# Designing a minibinder for a helix-hairpin-helix protein

The target is a helix-hairpin-helix domain-containing protein from Ideonella livida.

Target sequence: MAQGAPAASATLPAGDAPPRPPWHIDVNRASQAELEMVRGIGPQLSERILQARAAGPFRDWSDLVVRVPGLGPHTARRLSAAGLRLDGQPLAPAGETAPSAGGAPSQPKNRSTS

Starting binder: PDAFYALFERFFESLLRAGAISAEDFEDLQWMARKIVRTLRRDGRFDEAQLAYLSAFLRERLRSPRYREDIESFLALVREEARRLRRAAQ

A model of the two together, with the target as the first chain:
């Protein structure tokens, strides 16, 4: 099946280069070495992330914050801005609870509420 | 010796001075270089996922395409220096 795939399995290297931020590191899949490439994840924090992940993948950002000692909401915001993802999703802004996978993503918010 | 880290930093500084990366990206690159060097010192070889991440970061954040070939040349230099360091330790 896949010949010569161990290091170069680029299944869809779209020519128009879909946006792949270089800091896209998924907390549920990354190795410890990869996690530590994210600015703000030192060896102690990466170890705590892996220890918590051993009990099961993180379900959402709130779950990550609750289960990882020393990773509070402020740190989570900084790590998401630095490229950490959870199943491909960045942390939603503080005033905006992630619009859960609602079956109806309404039009962009036309209400200017602060 | 951390002359190895200095290769990363000097390259990143040249990109910063050329306006090819932002100051914020420069700080991220310094962080990455420290992790890459730490892995090299610990294991005697690069972690290929870390190098791939650095390369992808540079390619995504580089404001000028004229420096893309410099990335490849830099990575080749870094690998050669790692070989020199390993042999000098033998």
């Amino acid at each position: 099946m896949a010949q010569g795939a161990p290091a170069a399995s680029a299944t869809l290297p779209a020519g128009d280069a879909p946006p792949r931020p270089p800091w896209h590191i998924d907390v549920n899949r990354a190795s410890q070495a990869e996690l530590e490439m994210v600015r703000g994840i030192g060896p102690q924090l990466s170890e705590r992330i892996l220890q918590a992940r051993a009990a099961g993948p993180f379900r959402d950002w709130s779950d990550l914050v609750v289960r990882v000692p020393g990773l509070g909401p402020h740190t989570a915001r900084r790590l998401s801005a630095a490229g950490l993802r959870l199943d491909g999703q960045p942390l939603a802004p503080a005033g905006e609870t992630a619009p859960s996978a609602g079956g109806a993503p309404s039009q962009p918010k036309n209400r200017s509420t602060s | 010796p951390d002359a190895f880290y200095a290769l990363f930093e000097r390259f990143f500084e040249s990109l910063l001075r050329a306006g090819a990366i932002s100051a914020e990206d420069f700080e991220d690159l310094q962080w990455m270089a420290r992790k890459i060097v730490r892995t090299l010192r610990r294991d005697g070889r690069f972690d290929e996922a870390q190098l791939a991440y650095l390369s992808a970061f540079l390619r995504e954040r580089l404001r000028s395409p004229r420096y893309r070939e410099d990335i490849e040349s830099f990575l080749a230099l870094v690998r050669e220096e790692a070989r020199r360091l390993r042999r000098a330790a033998q």

Every structure and binding outcome here is a computed prediction, not a laboratory measurement.

## The target's loops and the binder's third helix

What happens if the binder takes W31F in helix 2 and E60F in helix 3? Predicted binding is stronger, and this mutant becomes the baseline. F31 still touches target V38 and R39 but gives up tryptophan's broader contact and its hydrogen bonds to the E36 and V38 backbone. Where E60 only grazes target P21 and P22, F60 rests against R20, P21 and P22, plausibly because aromatic rings pair well with proline. Elsewhere, binder K35 gains a hydrogen bond to the target backbone, Y53 loses one, and E27 loses its salt bridge to target R39. Neither replacement can be credited alone.

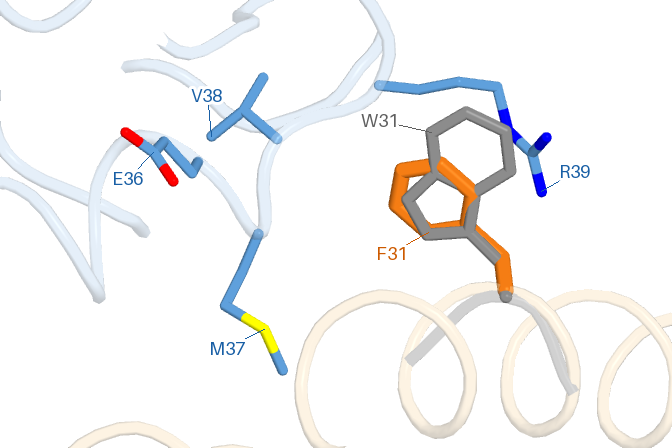
W31F beside target E36, M37, V38 and R39, with the old side chain gray, the new one orange and target residues blue. Here and below, any dashes link polar atoms that lie close in one sampled model; the text goes by what most predictions agree on, which may be fewer bonds.

How about F31E, Q50W and F60M? Predicted binding is far weaker, and no reliable bound arrangement emerges. Glutamate might seem suited to target R39, but it removes the ring lying against that residue and V38. Tryptophan may be too bulky where binder Q50 hydrogen-bonds to the target's A33 backbone, and methionine offers the target's prolines no flat face.

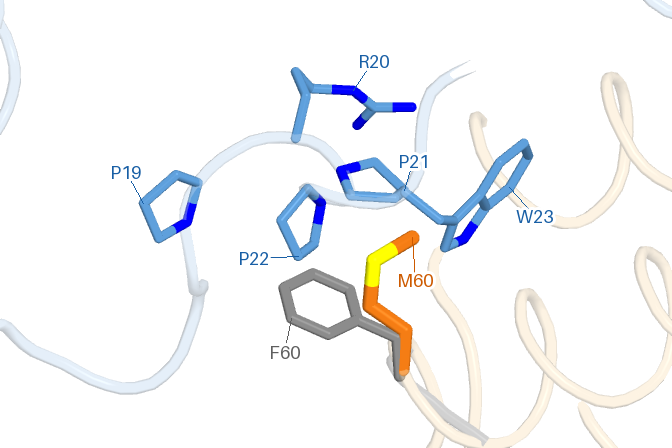
F60M beside the target stretch from P19 to W23.

What do A49S, Y53R and F57D do on helix 3? They are predicted to diminish binding greatly, leaving the binder's placement uncertain. In the baseline, A49 touches target E34, Y53 lies against target W23, I25 and M37, and F57 also meets W23. Charged side chains probably cover this largely hydrophobic patch poorly.

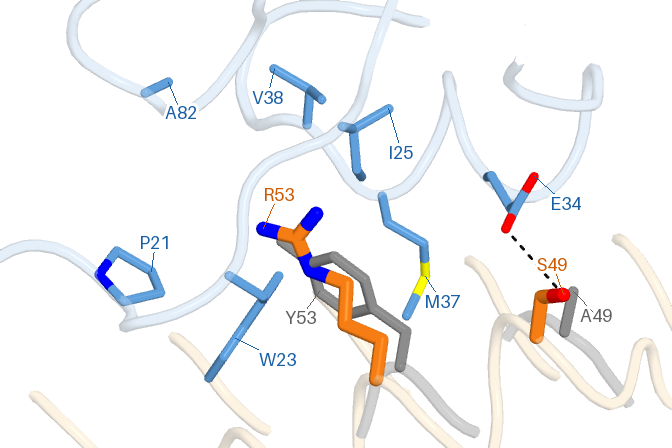
Y53R and A49S near target W23, I25, E34 and M37.

And if the replacements are Y53E, F57L and R61Q? Predicted binding is again much weaker, with no dependable complex to inspect. Leucine keeps position 57 hydrophobic, but the aromatic rings facing target W23 are gone, as is the arginine touching target P18. Burying glutamate beside target I25 and M37 would likely be costly.

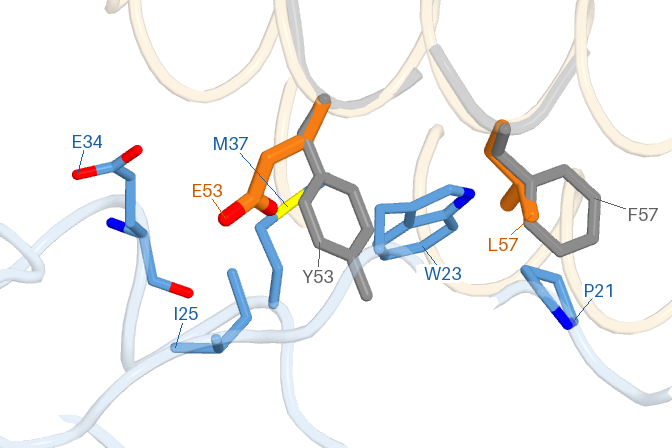
Y53E and F57L near target P21, W23, I25 and M37.

Where do A49I, Y53L and R61W lead? Predicted binding is reduced, though less severely, and the new contacts are unclear. Leucine may suit target W23, I25 and M37 better than a charge does while covering less than tyrosine. The added bulk facing target E34 and P18 prevents a clean comparison.

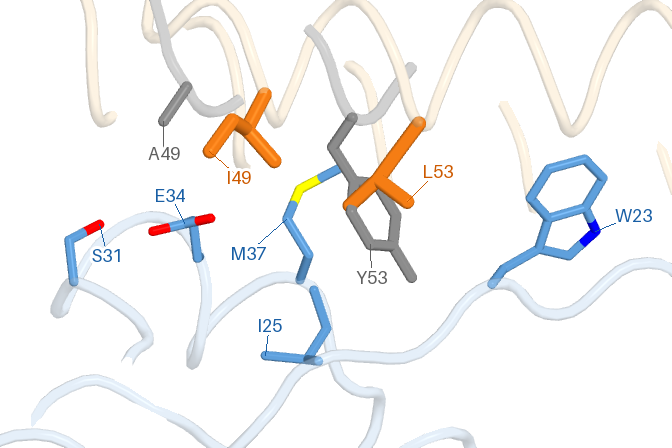
Y53L and A49I near target W23, I25, E34 and M37.

What follows from M32F, Y53E and F60V? This mutant's predicted binding is far weaker, and its docking is unresolved. Charge again replaces the ring at binder position 53, and valine has less reach toward the target's prolines than F60. On helix 2, rigid phenylalanine may fit target M37 less easily than flexible M32.

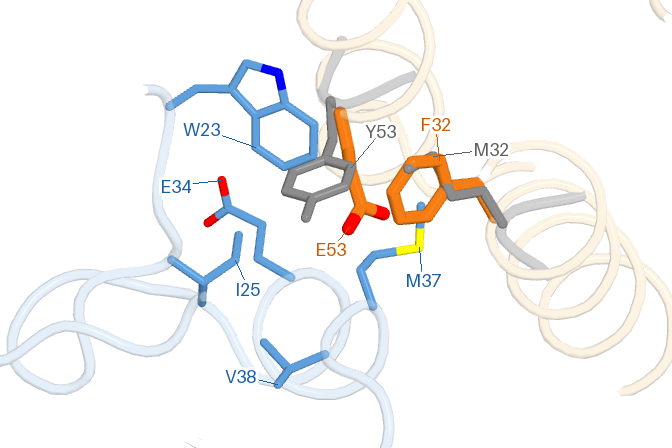
Y53E and M32F near target W23, I25, M37 and V38.

## The charged side of helix 2 and the proline-rich edge

How does the binder respond to K35H and R38K in helix 2? Predicted binding is sharply reduced, without a trustworthy pose. Baseline K35 lies along target E36 and M37 and hydrogen-bonds to the backbone of E36 and I41, whereas R38 merely brushes target P43. The shorter, mostly neutral histidine may be unable to make those bonds, although the two replacements are not separated.

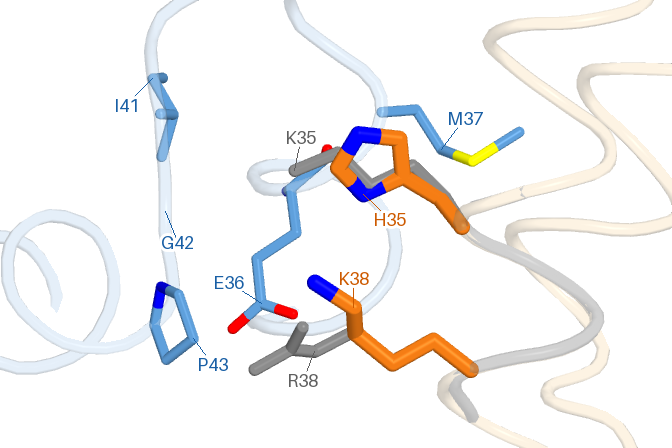
K35H and R38K near target E36, M37, I41 and P43.

What would you expect from L16R, E27D and R61W? Together they are predicted to boost binding, and all three enter the baseline. D27 forms a salt bridge with target R39, which E27 hardly contacts. W61 extends along target P18, P19 and R20, where arginine meets only P18, so another ring against prolines may help. Position 16, in helix 1, has no stable target contact before or after.

Other contacts shift too. Binder F31 gains target M37 as I36 loses it, R38 settles against target P43, and F60 trades target P21 for P18. R61W also appears in the earlier mutant containing Y53L, which shows how little a combined result says about one replacement.

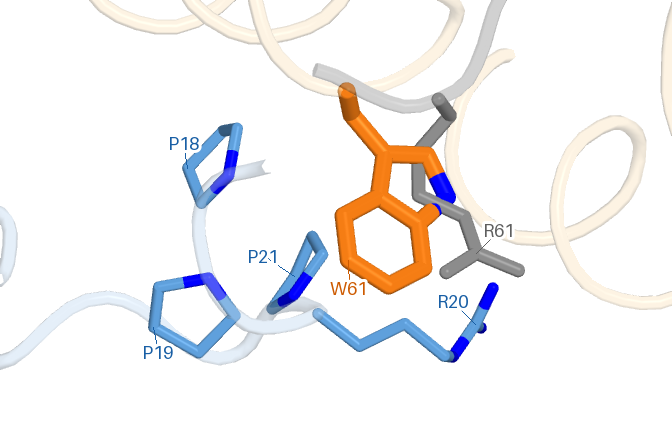
R61W beside target P18, P19, R20 and P21.

From this baseline, what comes of F31M, R42M and F57I? Predicted binding is much weaker, and the binder cannot be placed with confidence. Methionine cannot keep the salt bridge from binder R42 to target E36. The mutant also gives up the F31 ring against target M37 and R39 and the F57 ring against target P21 and W23, suggesting that hydrophobicity alone is not enough.

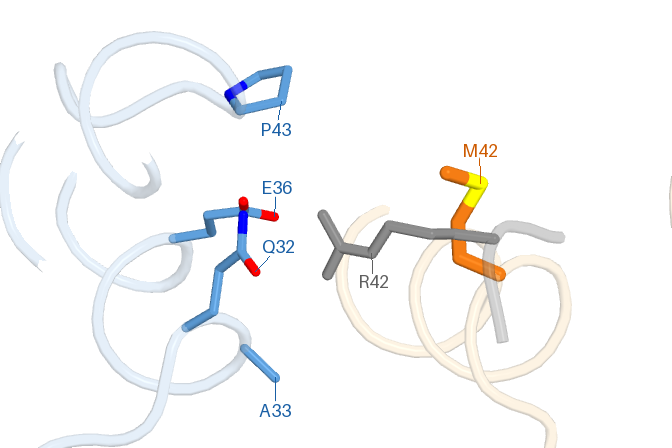
R42M near target Q32, A33, E36 and P43.

What about K35I, R42Q and Q50I? The set is predicted to diminish binding substantially, with no settled geometry. Isoleucine side chains cannot supply the hydrogen bonds that binder K35 and Q50 make to the target backbone, and glutamine lacks the charge that pairs R42 with target E36. These polar links probably help hold the helices in position.

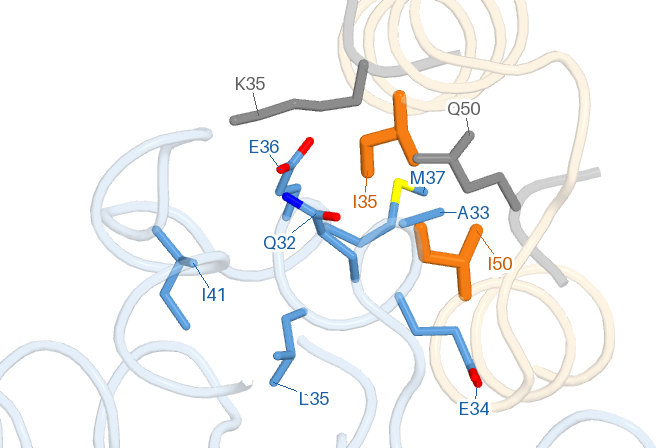
K35I and Q50I near target A33, E36, M37 and I41.

Which way do K35R, D43N and F46H move things? Predicted binding is improved, so this mutant is the new baseline. R35 keeps lysine's contact with target E36 and M37 and its bond to the E36 backbone, but not the bond to I41. Binder positions 43 and 46, in helix 2 and the following loop, make no lasting target contact in either form. Meanwhile, binder F60 regains target P22, and binder R34 no longer sits close to the like-charged target R39. Less repulsion may contribute, but the replaced residues' own contacts do not explain the gain.

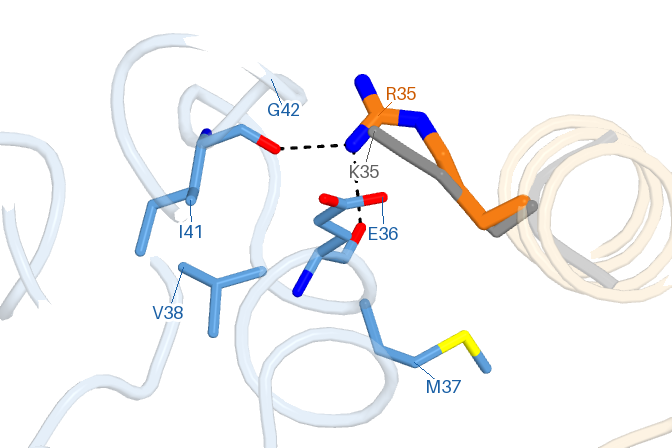
K35R near target E36, M37, V38 and I41.

## The surface around target W23

How do Q50R, Y53R and F60M fare? Predicted binding is greatly reduced, and the complex is poorly defined. Arginines now stand where binder Q50 meets target A33 and M37 and where Y53 covers target W23, I25 and M37. These nonpolar side chains probably offer little compensation for burying charge. The F60 ring against target P21 and P22 is lost as well.

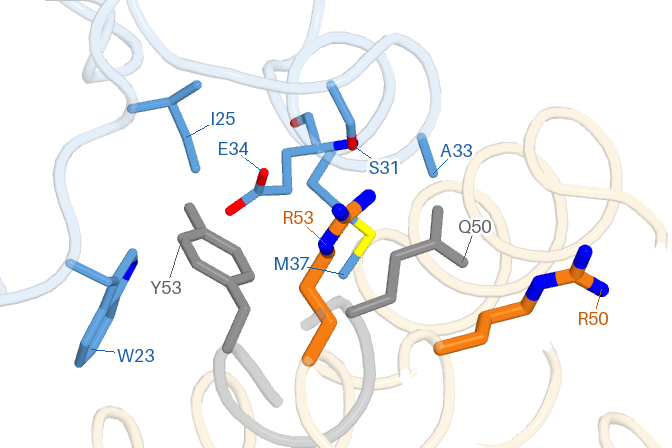
Y53R and Q50R near target W23, I25, A33 and M37.

What if Y53 stays while the binder takes A49L, F57G and F60R? The result is far weaker predicted binding, with uncertain contacts. Glycine removes the side chain touching target W23 and may loosen helix 3. Arginine replaces the ring on target P21 and P22, and leucine may crowd target E34. Keeping Y53 is apparently not sufficient.

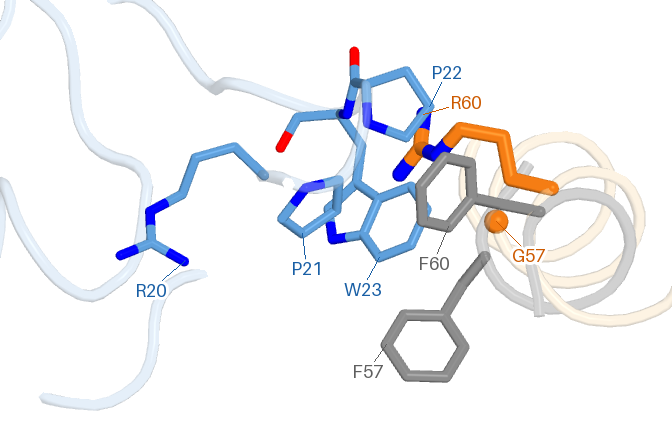
F60R and F57G beside target R20, P21, P22 and W23.

## The surface around target E36 and M37

What is the effect of F31M, M32Y and R38K? They are predicted to diminish binding steeply, and no clear binding mode remains. Binder F31 covers target M37, V38 and R39, and M32 also touches M37, so moving the aromatic ring along by one position may spoil the fit. Lysine keeps the charge of R38 but may not reproduce its salt bridge to target E36 and contact with P43.

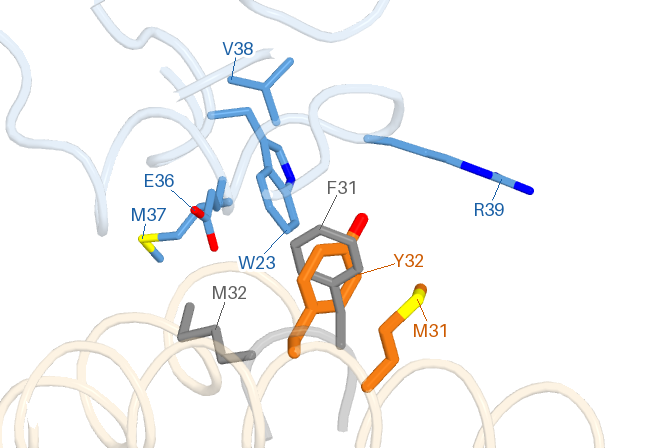
M32Y and F31M near target W23, M37, V38 and R39.

And the pair R35K and W61G? Predicted binding is far weaker, with the binder's position in doubt. The contacts do not explain this well: lysine bonds to the target's E36 backbone in earlier baselines, just as R35 does, and W61 has no persistent target contact in the current one. Glycine may destabilize helix 3, but that remains an inference.

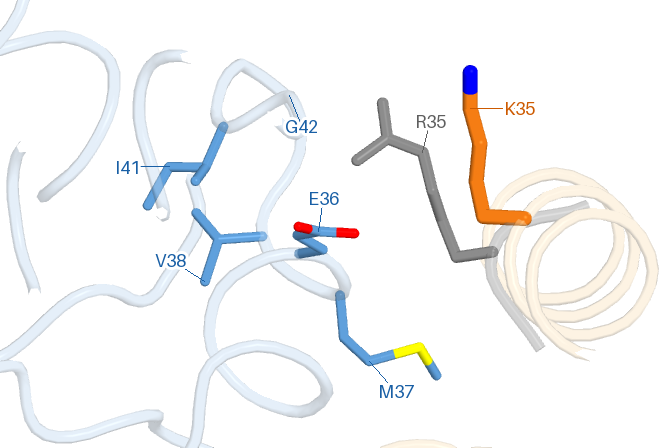
R35K near target E36, M37, V38 and I41.

What do T39S, R42P and A56V bring? Predicted binding is heavily reduced, and the new arrangement is unreliable. Proline removes the salt bridge from binder R42 to target E36 and probably distorts helix 2. Serine trims the side chain touching target A33, while valine adds bulk where A56 only skims target W23.

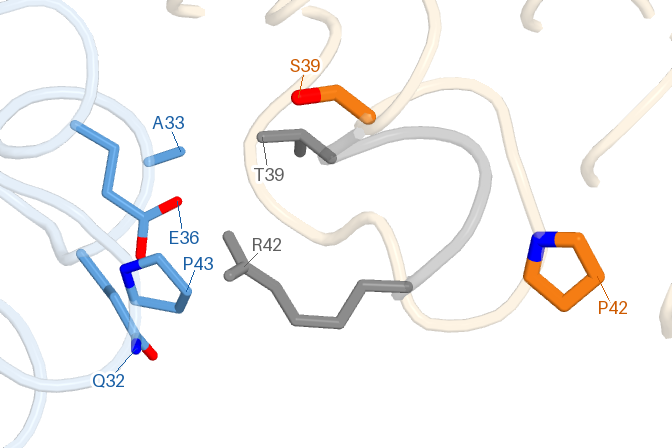
R42P and T39S near target Q32, A33, E36 and P43.

## The whole interface

The best design overall carries L16R, E27D, W31F, K35R, D43N, F46H, E60F and R61W. Its predicted binding is far stronger than the starting binder's, and its interface is modelled with confidence.

Final binder: PDAFYALFERFFESLRRAGAISAEDFDDLQFMARRIVRTLRRNGRHDEAQLAYLSAFLRFWLRSPRYREDIESFLALVREEARRLRRAAQ

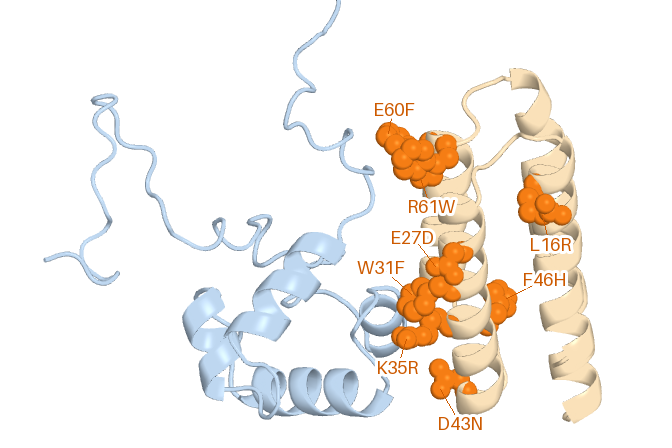
The final complex, with the target pale blue, the binder pale orange and side chains that differ from the start as orange spheres.

What, then, does this target want? The predictions favor an aromatic face on binder helix 3, with Y53 against target W23, I25 and M37, F57 against W23, and F60 against P21 and P22. Beside it, they favor a small A49 next to target E34 and a Q50 that hydrogen-bonds to the target's A33 backbone.

On helix 2, they favor hydrophobic F31, M32 and I36 around target M37, bordered by complementary charges. Acidic D27 and D28 pair with target R39, while R38 and R42 pair with target E36. A long, basic hydrogen-bond donor at position 35 reaches the E36 backbone.

Because every mutant combines replacements, these preferences are inferred from groups. With that limit, the predictions argue against putting charge at binder position 53, trading the interface rings for non-aromatic side chains, stripping the polar links at 35, 42 and 50, or placing glycine or proline in the contacting helices.